The target was ParE, a plasmid stabilization system protein from Hyphomicrobiales, and the binder was a 117-residue nanobody (VHH).

Target sequence, possibly a single domain of the protein: MRVVFTAAALDDLDRILDHIAENFPTVAEPFRTRLTAVLARIGEWPQSAQHVADDPGVRLAPLIRYPYNVFYRVTADAVEILHIHHVARE

Starting nanobody: QVQLVESGGGLVQPGGSLRLSCAASRSLSDFIDVGWYRQAPGKERESVASHNLYIPTFYADSVKGRFTISRDNAKNTVYLQMNSLKPEDTAVYYCTTQDAKTGKYSWGQGTQVTVSS

This is the structural model for those sequences.
């Protein structure tokens, strides 16, 4: 299934990548590789992640090795990435 | 804003090939996603193929192995090579882009592909 970003998710991603590039530059490439792998899995298995309790249309996929969660929903023709948040943020 | 101009559509027999082109008015590096949608008469539009900066190249199951998306950054052009065409591929094909800063989608006017005897 095609995976697309919302404007909010793009803003989140820019902030995360800028933060990593500024403070942890050697992590930038491994982080991008892990993010790409997680997003690809979401596109292949869009129904596999848990629903968010307060918003049942939204699913959560963790980036395991990094302290971020990917929030997404499934539409008729795409998986929409809604947010990428640090795990300490709700 | 971006202008997208599709070309390369037409009438082709089953088993034939077409190459669609989409010329963008801005650098392709401005977009997180570039790709192709199609809409057949009486059907909802569907995603056919896309390139994304963070996601592996996408193909719809109905076109895998027959269609190939590619890009020429020097020409700001996205291509869709369509081989082994079937009557089911008959549709208007739209070029799409997603701005990497704003997330805004832009669509071309479409090019007709008709696969018929």
């Amino acid at each position: 299934m095609r995976v697309v970003f919302t404007a909010a998710a793009l803003d989140d991603l820019d902030r995360i990548l800028d933060h990593i590039a500024e403070n942890f530059p050697t992590v930038a490439e491994p982080f991008r590789t892990r993010l790409t792998a997680v997003l690809a899995r979401i596109g292949e298995w869009p129904q596999s992640a848990q629903h968010v309790a307060d918003d049942p249309g939204v699913r959560l996929a963790p980036l395991i090795r990094y302290p971020y969660n990917v929030f997404y929903r499934v539409t008729a023709d795409a998986v929409e990435i809604l947010h990428i948040h640090h795990v300490a943020r709700e | 804003q971006v202008q997208l101009v599709e070309s390369g559509g037409g009438l082709v027999q089953p088993g034939g090939s077409l190459r669609l082109s989409c010329a963008a008015s801005r650098s392709l590096s401005d977009f997180i996603d570039v790709g192709w949608y199609r809409q057949a008469p009486g059907k909802e539009r569907e995603s056919v193929a896309s390139h994304n900066l963070y996601i592996p190249t996408f193909y719809a199951d109905s076109v895998k192995g027959r269609f190939t998306i590619s890009r020429d950054n020097a020409k700001n052009t996205v291509y869709l090579q369509m081989n082994s065409l079937k009557p089911e591929d008959t549709a208007v094909y739209y070029c799409t882009t997603q701005d990497a800063k704003t997330g805004k989608y832009s669509w071309g006017q479409g090019t007709q592909v008709t696969v018929s005897s």

The site took in the target's N-terminal Met1 and Arg2, the strand from Val3 to Phe5, and two largely nonpolar helical surfaces, spanning Ala7 to Leu17 and Arg32 to Ala40. Numbering ran sequentially along each chain and followed no antibody scheme. Every structure, and every verdict on whether binding rose, fell or held, came from computation rather than measurement. At each step, a script made substitutions in the working design, meaning the best one so far, and the variant was compared with it.

## Step 1: I32K/G103N

The predicted binding call for I32K/G103N was a loss. In CDR1, Ile32 had rested against the target's Phe5 and Leu10, while Gly103 in CDR3 only grazed that leucine. The variant could not be placed reliably, so its contacts were unknown. A charged lysine beside two nonpolar side chains was a plausible cause, but its effect could not be separated from that of the asparagine. Neither was kept.

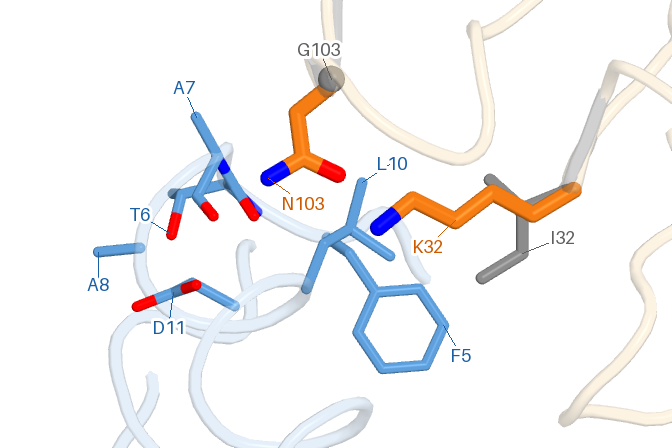
I32K/G103N laid onto the earlier design's pose near target Phe5, Ala7 and Leu10, with old side chains gray, new ones orange and target residues blue. Throughout, dashed lines are the polar contacts of just the one model drawn; a bond that most other predictions lack is treated as absent in the text.

## Step 2: N52W

With N52W swapped in, the nanobody ended up a weaker predicted binder. Asn52 in CDR2 had made only glancing contact with the target's Val3 and Phe5, and no dependable model of the complex emerged with tryptophan. Light contact need not mean spare room, and the large indole may not have fitted beside the strand. Asn52 stayed.

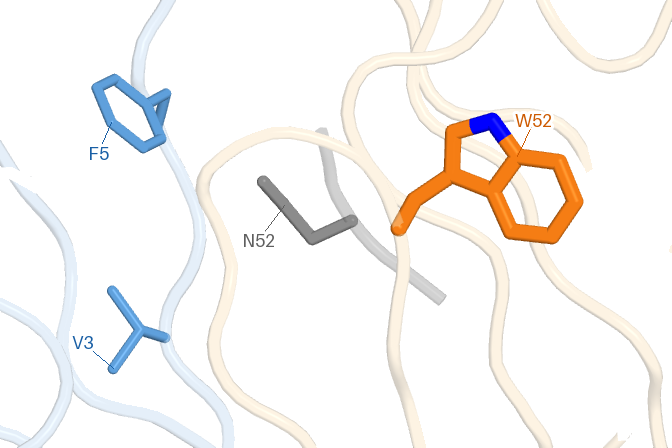
N52W beside target Val3 and Phe5.

## Step 3: D33Q

Owing to D33Q, the modelled complex weakened. Asp33 in CDR1 had formed a salt bridge with the target's Arg2, and with glutamine the binding arrangement became uncertain. Glutamine can form hydrogen bonds, but it is longer than aspartate and has no negative charge. This single substitution suggested that the charge pairing mattered, and Asp33 was retained.

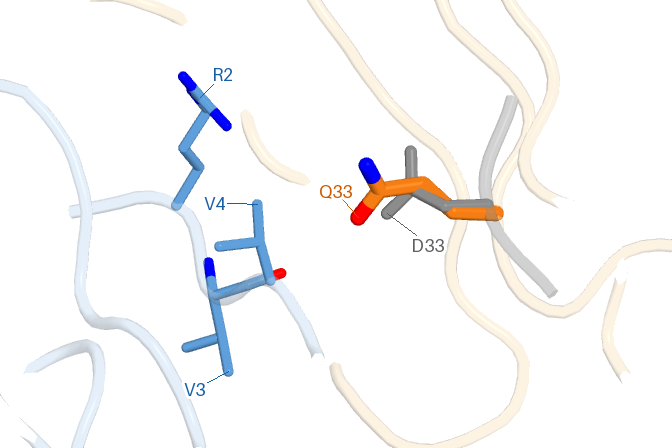
D33Q with target Arg2, Val3 and Val4.

## Step 4: I55V/A100D

Assessed against the target, the I55V/A100D variant was predicted to bind about as strongly as the working design. Ile55 in CDR2 had lain against the target's Val3, Phe5 and Leu39. Valine, one carbon smaller, kept Val3 and Leu39 but no longer reached Phe5. In CDR3, Asp100 skimmed the target's Leu10 and Asp14 just as alanine had. Both substitutions may have been tolerated, or their effects may have cancelled. The working design was unchanged.

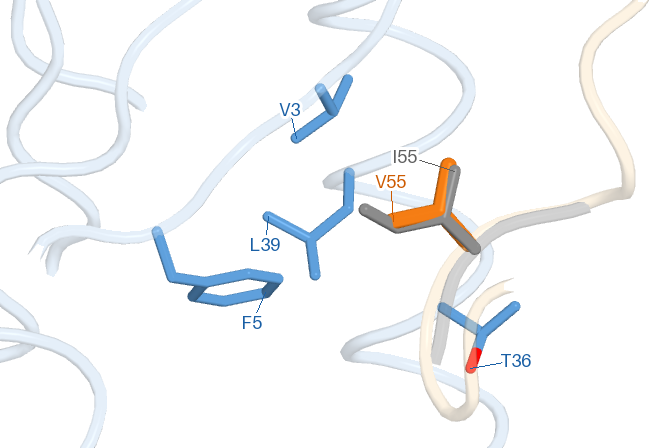
I55V among target Val3, Phe5, Thr36 and Leu39.

## Step 5: Y54F/I55V

For Y54F/I55V, the computed binding call was a loss. Tyr54 in CDR2 had nestled among the target's Phe5, Leu13, Leu17 and Arg32, with a backbone hydrogen bond to Thr36. The pair removed its hydroxyl and shortened the neighbouring Ile55, leaving no trustworthy placement to inspect. Val55 had already appeared in a neutral variant, so suspicion leaned toward Phe54, although this step did not isolate it. Both were dropped.

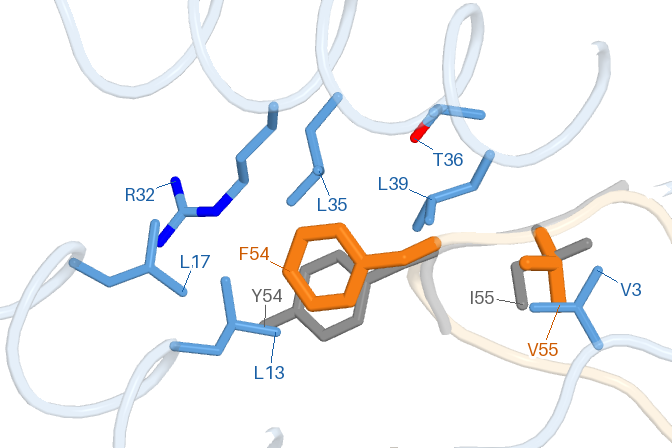
Y54F/I55V with target Val3, Leu13, Leu17, Arg32 and Leu39.

## Step 6: Y54F/Y105F

Swapping in Y54F/Y105F left a binder expected to be weaker. Tyr105 in CDR3 had leaned on the target's Val4, apart from the helical pocket that held the binder's Tyr54. Each position kept an aromatic ring and lost only a hydroxyl, yet the variant's position on the target was unresolved. Neither hydroxyl had shown a hydrogen bond to the target, so the contacts did not explain the loss. Both tyrosines remained.

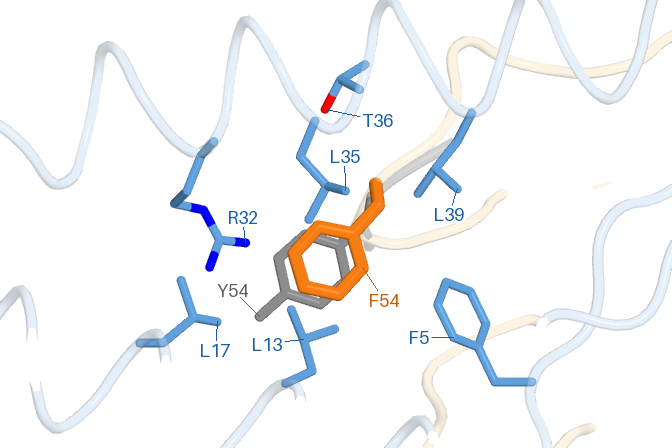
Y54F surrounded by target Phe5, Leu13, Leu17, Arg32 and Thr36.

## Step 7: Y54I

As a result of Y54I, the complex was predicted to weaken. The binder's Tyr54 had spanned the pocket from the target's Phe5 to Leu17 and Arg32, whereas isoleucine gave no reliable bound structure. Isoleucine is hydrophobic but shorter, and it branches close to the backbone. The pocket probably required the reach and flat shape of a ring as well as nonpolar character. The substitution was discarded.

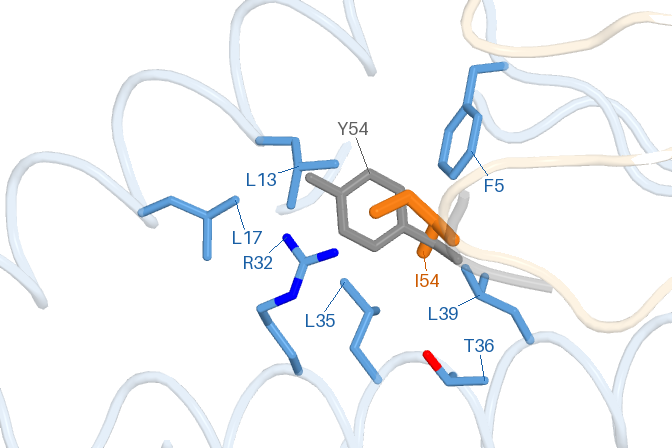
Y54I with target Phe5, Leu13, Leu17, Arg32 and Leu35.

## Step 8: S50Q/F58L

The S50Q/F58L variant was computed to bind the target less strongly than the working design. Both CDR2 positions faced the target's N-terminus, where the binder's Ser50 had brushed Arg2 and its Phe58 had covered Met1 and Arg2. The new contacts could not be established. Glutamine may have crowded the arginine, or leucine may have offered it a poorer surface than a ring. Neither substitution was carried forward.

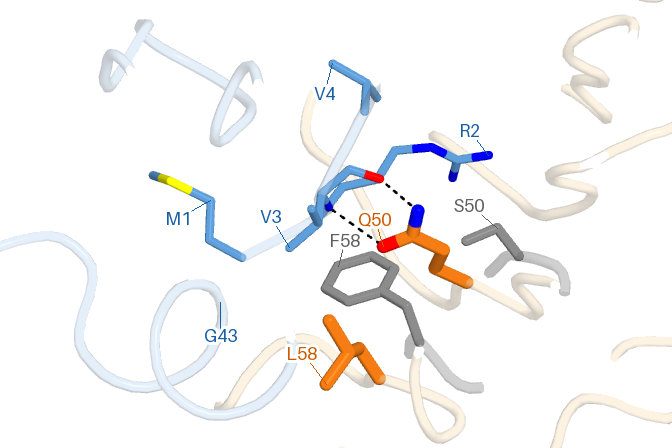
S50Q/F58L near target Met1, Arg2, Val3 and Val4.

## Step 9: Y105W

The predicted call for Y105W against the target was a gain. Trp105 in CDR3 sat against the target's Val4, as tyrosine had, and elsewhere the binder's Ser50 acquired a hydrogen bond to the target's Arg2. The broader indole plausibly covered the valine more fully, although a small adjustment around the arginine could also have contributed. Y105W entered the working design.

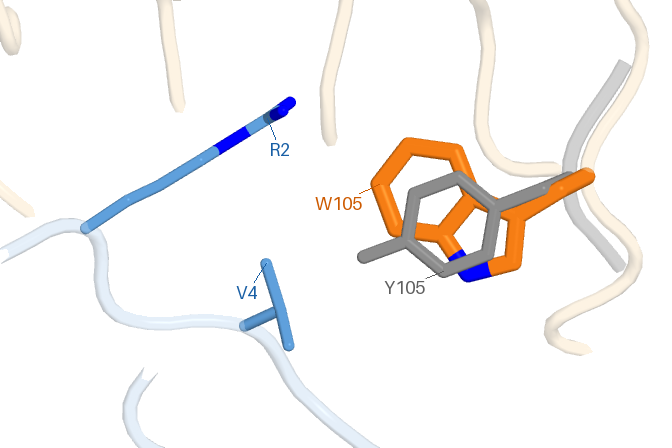
Y105W beside target Arg2 and Val4.

## Step 10: Y54F

With Y54F swapped in alone, the nanobody ended up a weaker binder in the prediction. Its Phe54 preserved the tyrosine's contacts with the target's Phe5, Leu13, Leu17 and Arg32, kept the backbone hydrogen bond to Thr36, and also reached Leu35. These contacts offered no explanation for the loss, and they showed that touching an extra residue did not guarantee a better result. The working design kept Tyr54.

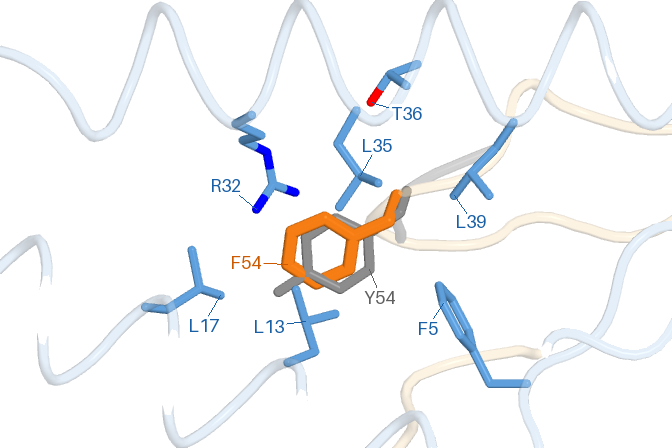
Y54F amid target Phe5, Leu13, Leu17, Arg32, Leu35 and Thr36.

## Step 11: A100R

Owing to A100R, the modelled complex strengthened. Ala100 in CDR3 had only just reached the target's Leu10, and arginine made light contact with both Leu10 and Asp14. No salt bridge appeared. A longer, positively charged side chain near the acidic Asp14 may have supplied some attraction or extra cover for the helix, but such slight contacts left the reason tentative. Arg100 was carried forward.

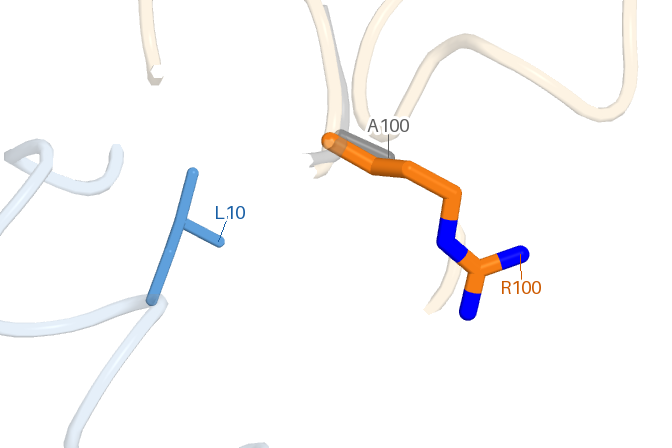
A100R next to target Leu10.

## Step 12: F58Y/R100F

When assessed against the target, the F58Y/R100F variant was predicted to bind more strongly than the working design. In CDR2, Tyr58 covered the target's Met1 and Arg2 as phenylalanine had. In CDR3, Phe100 settled onto the target's Leu10 and Leu13, replacing the arginine's marginal contacts. Elsewhere, the binder's Lys101 formed a salt bridge with target Asp14, its Ser47 regained packing against target Arg2, and its Tyr54 reached target Leu35.

One reading was that CDR3 now matched the helix better, with a ring on the leucines and a neighbouring positive charge on the aspartate. Neither substitution was tested alone, however, so the credit belonged to the pair. Both were adopted.

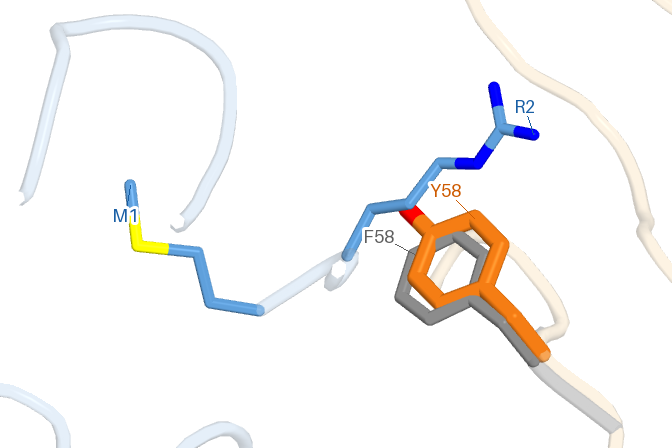
F58Y with target Met1 and Arg2.

## Step 13: I32V/Y54F

The computed binding call for I32V/Y54F was a gain. Val32 in CDR1 held the same target residues as isoleucine, Phe5 and Leu10. Phe54 in CDR2 retained the target's Phe5, Leu13, Arg32 and Leu35 and the backbone hydrogen bond to Thr36. It also recovered target Leu17, against which the tyrosine had by then stopped packing.

Y54F alone had been unfavorable in step 10, so context appeared to matter. Binder positions 32 and 54 both touched the target's Phe5, and the smaller valine may have let the ring seat differently. Alternatively, valine may have helped by itself, or the intervening changes at binder positions 58 and 100 may have altered the fit. Both substitutions joined the working design.

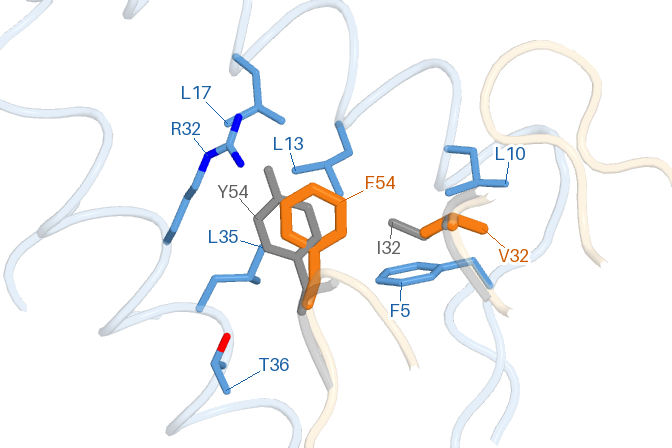
I32V/Y54F with target Phe5, Leu10, Leu13, Leu17 and Leu35.

## Step 14: G103Q

Swapping in G103Q produced a far weaker predicted binder. Gly103 in CDR3 had scarcely met the target's Ala7 and Leu10. Glutamine pressed against both, and the binder's Phe100 gained contact with target Asp14. The added contacts did not account for so large a loss. Glycine permits backbone shapes that other residues resist, so the loop may have been strained, or the polar amide may have been poorly suited to that nonpolar patch. Gly103 was retained.

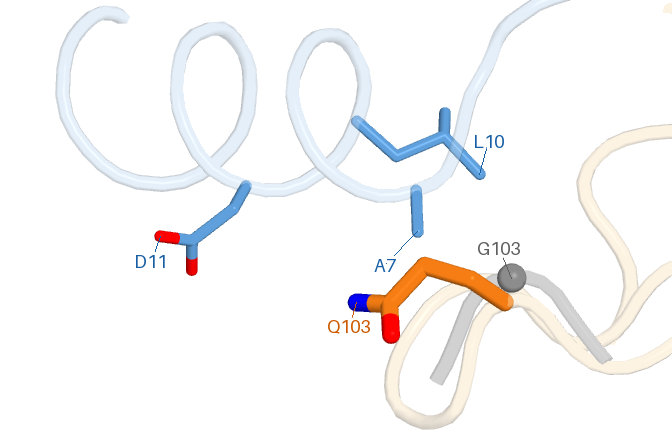
G103Q near target Ala7, Leu10 and Asp11.

## Step 15: F54W

With F54W, the complex was predicted to weaken sharply. The binder's Trp54 touched the same target residues as phenylalanine, namely Phe5, Leu13, Leu17, Arg32 and Leu35, and kept the backbone hydrogen bond to Thr36. The contacts therefore revealed no cause. Taken with the isoleucine result, the loss suggested a pocket suited to a six-membered ring, in which the larger indole fitted awkwardly. Phe54 stayed.

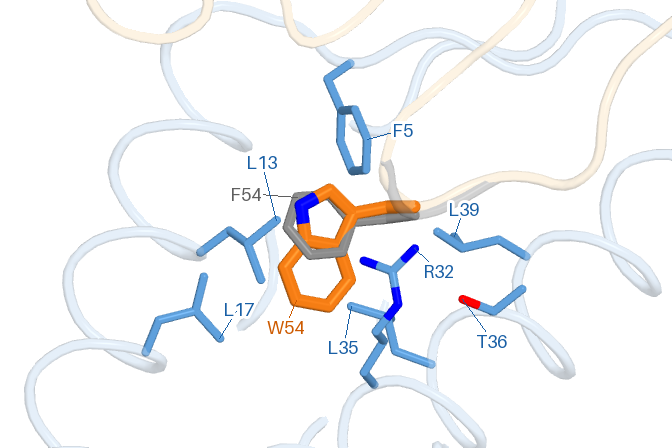
F54W among target Phe5, Leu13, Leu17, Arg32 and Leu35.

## Step 16: F100P/T102V

The F100P/T102V variant was computed to bind far less strongly than the working design. In CDR3, Phe100 had lain on the target's Leu10, and Thr102 had lightly touched the target's Ala7. No credible placement was found for the variant. Proline removed the aromatic surface and restricted the backbone, which could have reshaped the loop, while valine removed the threonine's hydroxyl. Their shares of the loss were unknown, and both were rejected.

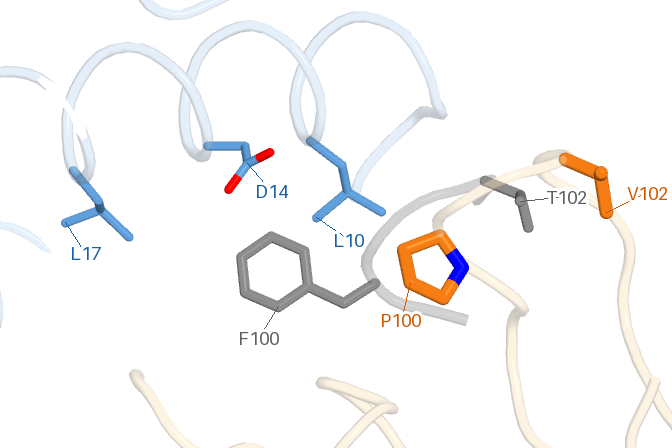
F100P/T102V laid onto the earlier design's pose, with target Leu10, Asp14 and Leu17.

## The resulting design and what the target favored

The best design overall came from step 13 and carried I32V/Y54F/F58Y/A100F/Y105W relative to the start. It was predicted to bind far better than the starting nanobody, and its interface was modelled with confidence.

Final nanobody: QVQLVESGGGLVQPGGSLRLSCAASRSLSDFVDVGWYRQAPGKERESVASHNLFIPTYYADSVKGRFTISRDNAKNTVYLQMNSLKPEDTAVYYCTTQDFKTGKWSWGQGTQVTVSS

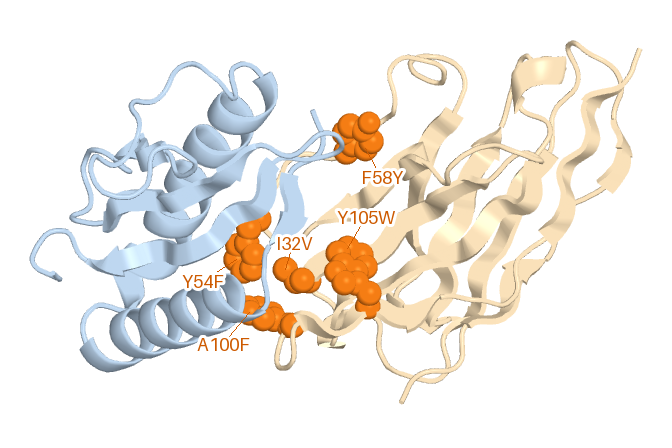
The whole final complex, with the target pale blue, the binder pale orange and the side chains that differ from the start shown as orange spheres.

The predictions favored a nonpolar core fitted around the target's Phe5 and the adjoining helices. On the binder, this meant a compact aliphatic residue at 32, a six-membered aromatic ring at 54, and Ile55 and Pro56 alongside, although the proline was never varied. Tyrosine was preferred at 54 in the earlier design, and phenylalanine came out ahead only together with Val32 in the later one. In CDR3, the favored design placed Phe100 on the target's Leu10 and the broad ring of Trp105 on its Val4.

Around that core, the models favored matched polar partners. The target's Arg2 was held by the binder's acidic Asp33, hydrogen bonds from framework Tyr37 and Ser47, and an aromatic ring at 58. The binder's Gln98 hydrogen-bonded to the backbone of target Phe5, and its Lys101 paired with target Asp14, though neither was tested by substitution.

The predictions argued against replacing the binder's Asp33 or Gly103 with glutamine, placing tryptophan at 52 or 54, and exchanging the ring at 54 for isoleucine. Lysine at 32, glutamine at 50, leucine at 58 and proline at 100 also looked unfavorable, with less certainty because each was tried only as part of a pair.